User: How does a binder grip a site where exposed backbone, needing hydrogen-bond partners, runs between greasy side chains? The target is the RNA-binding protein Hfq from Leptospira interrogans, and the design is a 94-residue minibinder.

Target: MSAKNNIQDQLLNTARKDKLDLTIYLLNGVPLKGKVVSFDNFTIVLEQENKQSLVYKHAISTIIPAKIIKLYTEEAKDNKDAAQG

Starting binder: SKEIEEEKKKLLKELFELAEESKKAQYEYLRKQGIDTKNVYVNQQIPDDASKEKLNEIELFLKENIKKYKDKDKEIVKILKKALKVVRKIKKLN

Backbone model:
Amino acid sequence: MSAKNNIQDQLLNTARKDKLDLTIYLLNGVPLKGKVVSFDNFTIVLEQENKQSLVYKHAISTIIPAKIIKLYTEEAKDNKDAAQG
Amino acid sequence: SKEIEEEKKKLLKELFELAEESKKAQYEYLRKQGIDTKNVYVNQQIPDDASKEKLNEIELFLKENIKKYKDKDKEIVKILKKALKVVRKIKKLN
């Protein structure tokens, strides 16, 4: 089925596209900082100070972007502009 | 078969709902700890399909999250254990 409602993918795509700094907290408590270079269904590649790190999605607890990222919500359909002139 | 695919879709929907329930409970836990959650995104592993590889990753994620919350929040653990059972049911149908 489609991944259209995958909030994590929206977050990662926006962070990569906008080159946003992220802090990723792993489940073991380790913080990782960097920018998203690429990702797939299982992994994220972060870049920090000219080094790339492979991060497994299953090991991530939380993601904290440096700026608030607007994500798709159900209210997006309520924001449809019905302005008839 | 057709019956198996229908059951997988039903279980995937249940798993999505449990993941949303877990996410809400984790945000509530963070707020009770005094954390401002405005810019915090709790990680979720939700399948886009029922592939064996994705289900294995979700199972590992759930086991690790249960371990994290075992002595911290029994409601979160209860939800995660329900999700783990659903994942295992889907894997048996594969």

Advisor: It has to satisfy both. Here a binder loop pairs with the target strand around Ser61 and Ile63, while the binder's second helix lies against target Leu27, Phe42 and His58. All structures and outcomes here are computed, with no lab measurement.

User: The first candidate combines Tyr41→Phe and Glu53→Arg. Loop residue Tyr41 touches target Leu11, Ile63, Pro65 and Leu71 and hydrogen-bonds to the Ile63 and Ile69 backbones; second-helix Glu53 meets target Phe42. How does predicted affinity change?

Advisor: It rises, making this the baseline. Phe41 keeps its backbone pairing and most packing but loses the bond to target Ile69. Binder Asn39 now bonds to the target's Lys67 and Ile69 backbones, perhaps compensating, and Arg53 still meets target Phe42. Neither mutation can be credited alone.

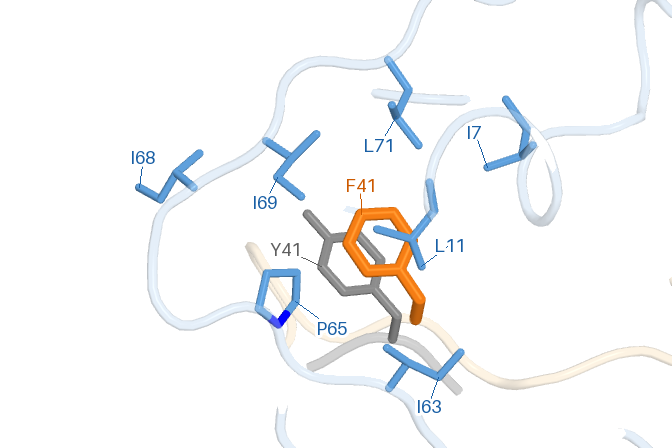
Tyr41→Phe, old side chain gray and new orange, with target Leu11, Pro65 and Leu71 in blue. These views use one predicted model apiece and draw its polar contacts as dashes; the discussion ignores those that don't recur across predictions.

User: Binder Leu60, in the second helix, rests on target His58. What is the expected affinity change for Leu60→Tyr?

Advisor: A predicted decrease, so leucine stays. Tyrosine still touches His58, but binder Glu57 loses its hydrogen bond to that histidine, suggesting the larger ring disturbs the local fit.

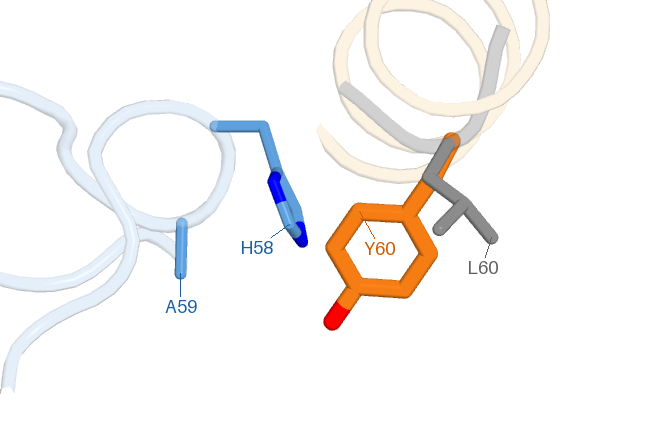
Leu60→Tyr with target His58 and Ala59.

User: Should I expect Phe16→Asp, Gln45→Ile, Arg53→Glu and Phe61→Tyr to leave binding intact? Binder Gln45 bonds to target Lys57's backbone, Arg53 meets target Phe42, and Phe61 touches target Leu27 and His58. First-helix Phe16 makes no lasting contact.

Advisor: Predicted binding changes greatly for the worse, with no reliable placement on the target. A charge replacing Phe16 might destabilize the binder's fold, but the cause is not isolated.

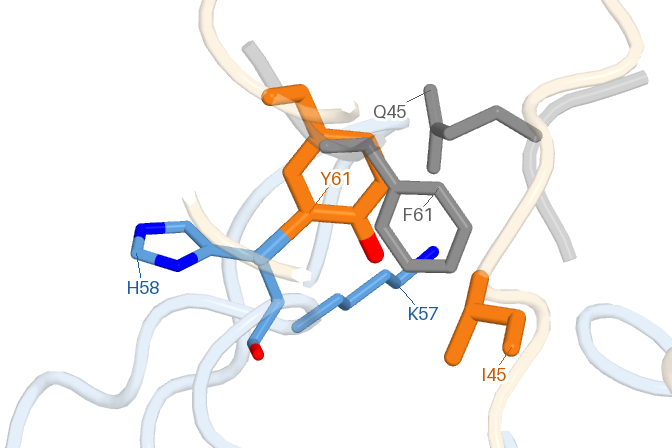
Phe61→Tyr and Gln45→Ile in overlaid poses, with target Lys57 and His58.

User: Suppose the baseline acquires Val40→Trp and Phe61→Met. Loop residue Val40 lies against target Thr62 and Ile64, and Phe61 against target Leu27 and His58. Which way would modelled binding move?

Advisor: Sharply downward, the prediction says, leaving the contacts uncertain. Tryptophan may be too bulky beside the strand, though methionine could contribute.

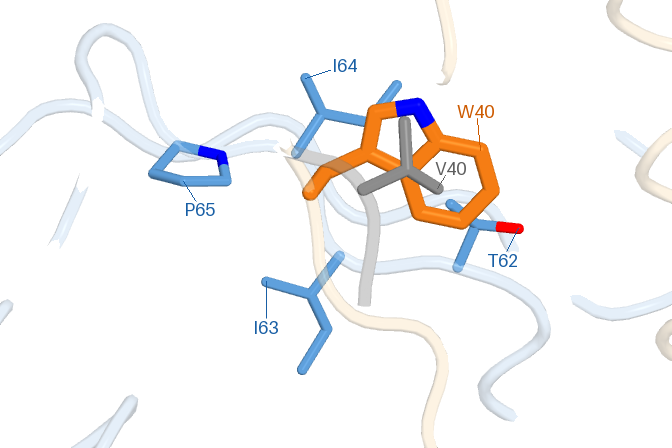
Val40→Trp with target Thr62 and Ile64.

User: Are Lys38→Tyr, Val42→Ala, Gln44→Asn and Phe61→Ser expected to reduce binding? In the loop, Lys38 grazes target Ile68, Val42 grazes target Gln8, Ser61 and Thr62, and Gln44's backbone bonds to target Gln8.

Advisor: Yes, predicted binding drops steeply, and no dependable complex emerges. Losing Phe61's ring against target Leu27 and His58 is one possible cause among several.

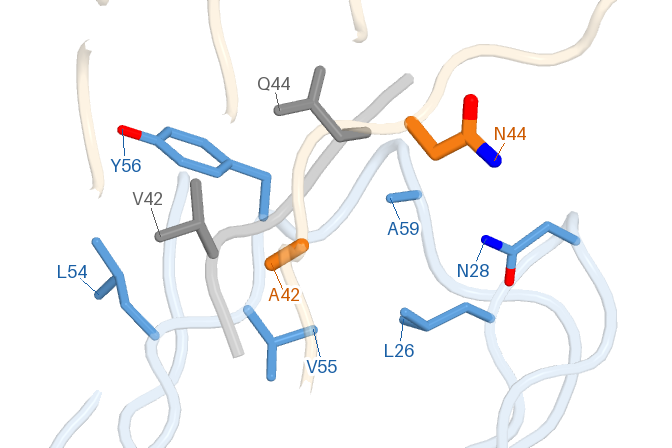
Val42→Ala and Gln44→Asn in overlaid poses, with target Leu26, Asn28 and Tyr56.

User: Which is predicted to bind more tightly, the baseline or a candidate with Arg31→Met, Asn43→Asp, Pro47→Tyr and Phe61→Ile? Binder Asn43 hydrogen-bonds to target Gln8 and the backbones of Lys57, Ile60 and Ser61; binder Arg31 and Pro47 lack stable contacts.

Advisor: The baseline, by a wide predicted margin; the candidate cannot be placed reliably. Aspartate lacks the amide hydrogens that asparagine offers backbone carbonyls, a plausible but unisolated cause.

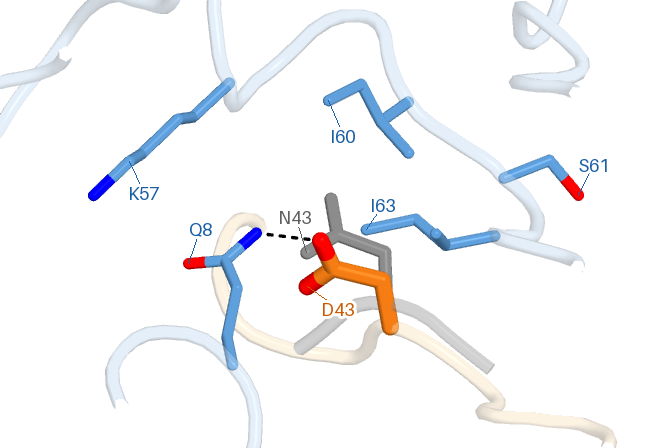
Asn43→Asp with target Gln8, Lys57, Ile60 and Ser61.

User: Describe the effect of Phe16→Asp, Arg53→Glu, Phe61→Trp and Asp71→Lys. Of these, only Arg53 and Phe61 steadily touch the target, at its Phe42, Leu27 and His58.

Advisor: Predicted affinity falls heavily, with no trustworthy pose. Phe16→Asp and Arg53→Glu have now appeared together in two poor candidates, which casts suspicion on them without clearing the others.

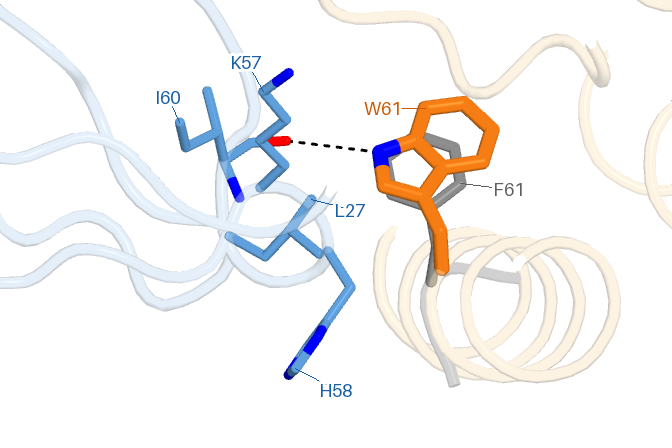
Phe61→Trp with target Leu27 and His58.

User: What change is expected from Lys13→Ile with Val42→Thr? First-helix Lys13 has no regular target partner, and Val42 only brushes target Gln8, Ser61 and Thr62.

Advisor: A large decrease in predicted affinity, and an uncertain pose. Such light contacts do not explain it.

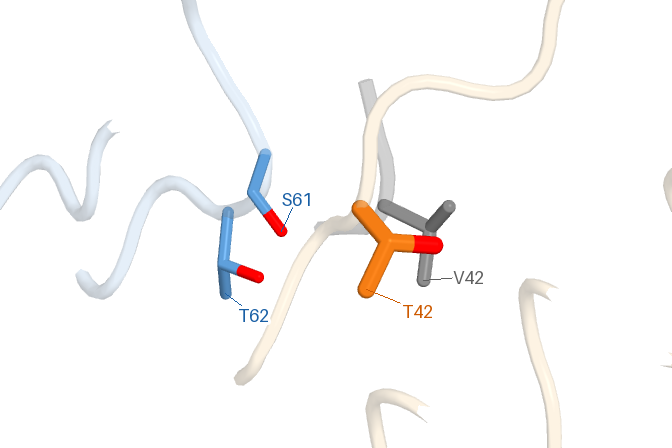
Val42→Thr with target Ser61 and Thr62.

User: Should I expect Thr37→Glu and Asn39→Trp to preserve binding or change it? In the loop, Thr37 makes no steady contact, while Asn39 bonds to the target backbone at Pro65, Lys67 and Ile69 and leans on Ile68.

Advisor: They change predicted binding much for the worse, leaving no credible arrangement. Losing the asparagine's hydrogen bonds seems the likelier cause.

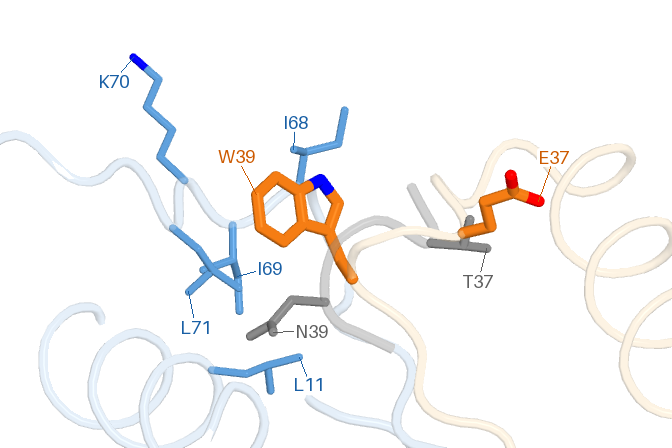
Asn39→Trp and Thr37→Glu in overlaid poses, with target Ile68, Ile69 and Leu71.

User: If the baseline takes Asn39→Trp alone, replacing that same backbone-binding amide, where does computed binding go?

Advisor: Far downward in the prediction, again without a settled pose. This mutation suffices by itself, probably because a bulky indole cannot reproduce a compact amide's donor and acceptor pattern.

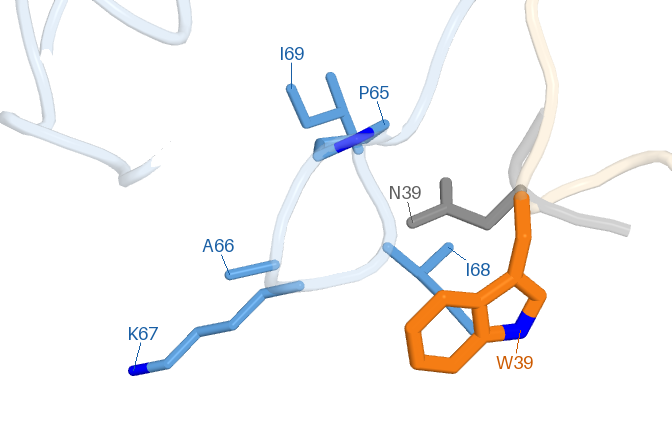
Asn39→Trp with target Pro65, Lys67, Ile68 and Ile69.

User: Do Lys38→Ile, Val40→Ile, Phe41→Met and Arg53→Met weaken predicted binding? Lys38 skims target Ile68, Val40 meets target Thr62 and Ile64, Phe41 sits among target Leu11, Pro65 and Leu71, and Arg53 meets target Phe42.

Advisor: Yes, modelled binding is much weaker, and the new contacts are unclear. All the replacements are hydrophobic, so greasiness apparently cannot stand in for shape.

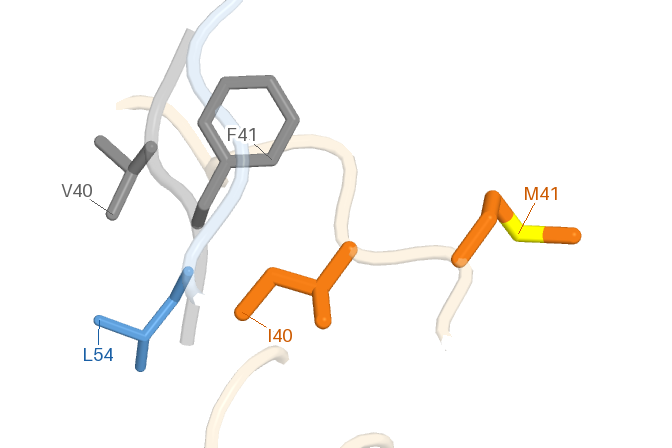
Phe41→Met and Val40→Ile in overlaid poses, with target Leu54.

User: Compare Lys13→Ser, at a position without steady target contact, with the baseline. Which is expected to bind more tightly?

Advisor: Neither; their predicted binding looks equivalent, so the baseline still carries only Tyr41→Phe and Glu53→Arg. Serine finds no partner either, though binder Ile46 gains contact with target Asn5. The lysine seems dispensable, pointing to Val42→Thr in the earlier pair, although isoleucine at 13 could behave differently.

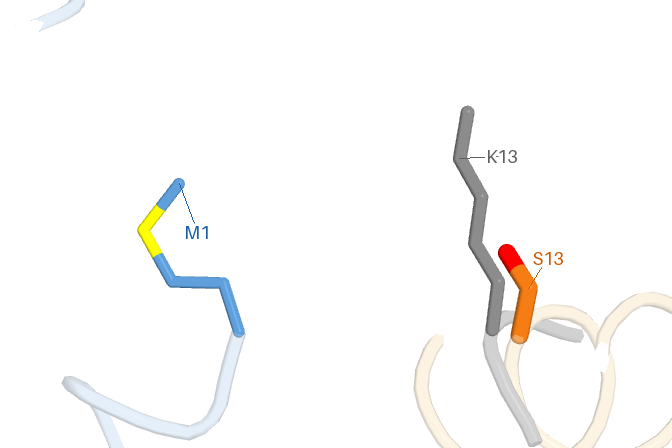
Lys13→Ser with target Met1.

User: How does predicted affinity respond to Phe61→Tyr alone, where the old ring touches target Leu27 and His58?

Advisor: It rises, and this becomes the baseline. Tyr61 keeps target His58 but no longer rests on Leu27, so the contacts do not explain the gain. The earlier loss involving this tyrosine probably comes from its companion mutations.

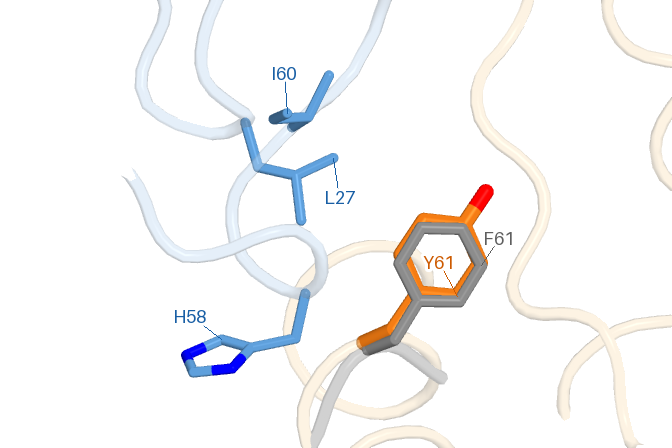
Phe61→Tyr with target Leu27, His58 and Ile60.

User: What is expected from Asn39→Ile, Val40→Ile, Phe41→Trp and Arg53→Ile? The three loop residues hold the target along Thr62 to Leu71, and Arg53 meets target Phe42.

Advisor: A large decrease in computed affinity, with no convincing placement. Isoleucine cannot make Asn39's side-chain hydrogen bonds, consistent with the tryptophan result there, though crowding at binder positions 40 and 41 may contribute.

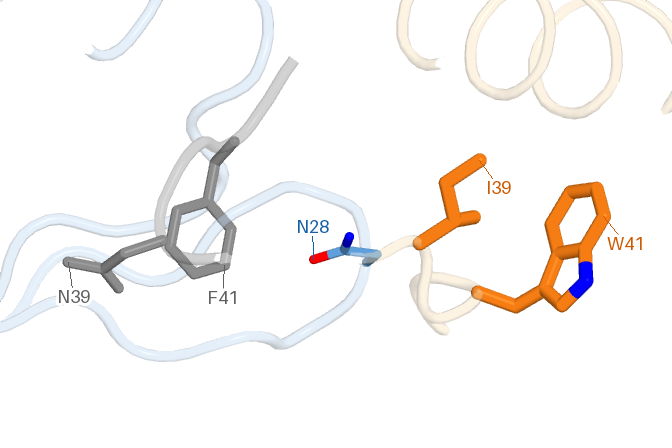
Phe41→Trp and Asn39→Ile in overlaid poses, with target Asn28.

User: Should I expect Lys9→Glu, Ala19→Ile, Gln45→Met and Glu64→Leu to leave binding intact or change it? First-helix Lys9 and Ala19 lack steady contacts, Gln45 bonds to target Lys57's backbone, and second-helix Glu64 just reaches target Leu27.

Advisor: They change predicted binding for the better, and all four join the baseline. Met45 lies against target Lys57, Leu64 against target Leu27 and His58, and binder Lys54 now meets target Phe42. Glu9 and Ile19 remain without partners. Added nonpolar packing may explain the gain, but no mutation is isolated.

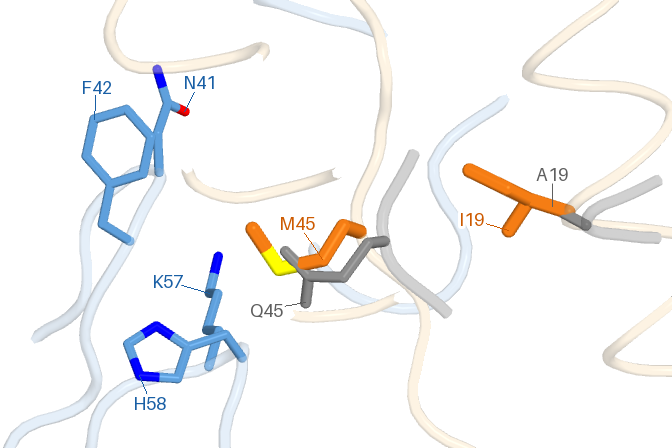
Gln45→Met and Ala19→Ile with target Phe42, Lys57 and His58.

User: Which design is best overall?

Advisor: That latest baseline, predicted to bind far better than the start. It carries Lys9→Glu, Ala19→Ile, Tyr41→Phe, Gln45→Met, Glu53→Arg, Phe61→Tyr and Glu64→Leu.

Final binder: SKEIEEEKEKLLKELFELIEESKKAQYEYLRKQGIDTKNVFVNQMIPDDASKRKLNEIELYLKLNIKKYKDKDKEIVKILKKALKVVRKIKKLN

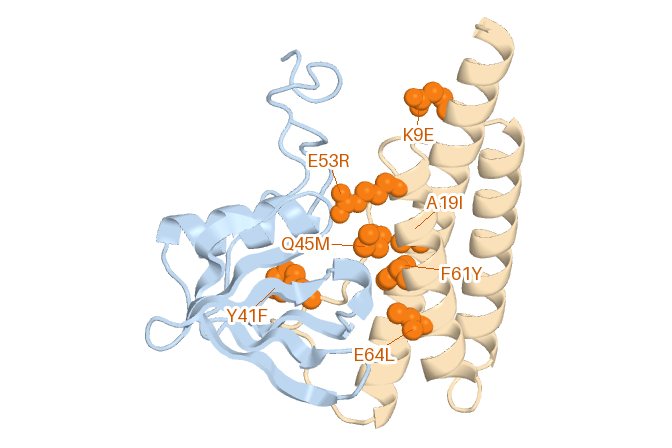
The final complex, target pale blue and binder pale orange, with changed side chains as orange spheres.

User: What does this target want from a binder?

Advisor: The predictions favor a loop with compact amides, Asn39 and Asn43, bonding to target backbone, while Val40 and Phe41 cover the neighboring nonpolar surface and Val42 is best left alone. On the second helix they favor Tyr61 and Leu60 against target His58, with binder Glu57 hydrogen-bonding to it. Binder Phe41, Arg53, Met45 and Leu64 are favored as parts of combinations. The predictions argue directly against tryptophan at binder position 39 and tyrosine at 60, and more tentatively against extra bulk at 40 or aspartate at 16 and 43.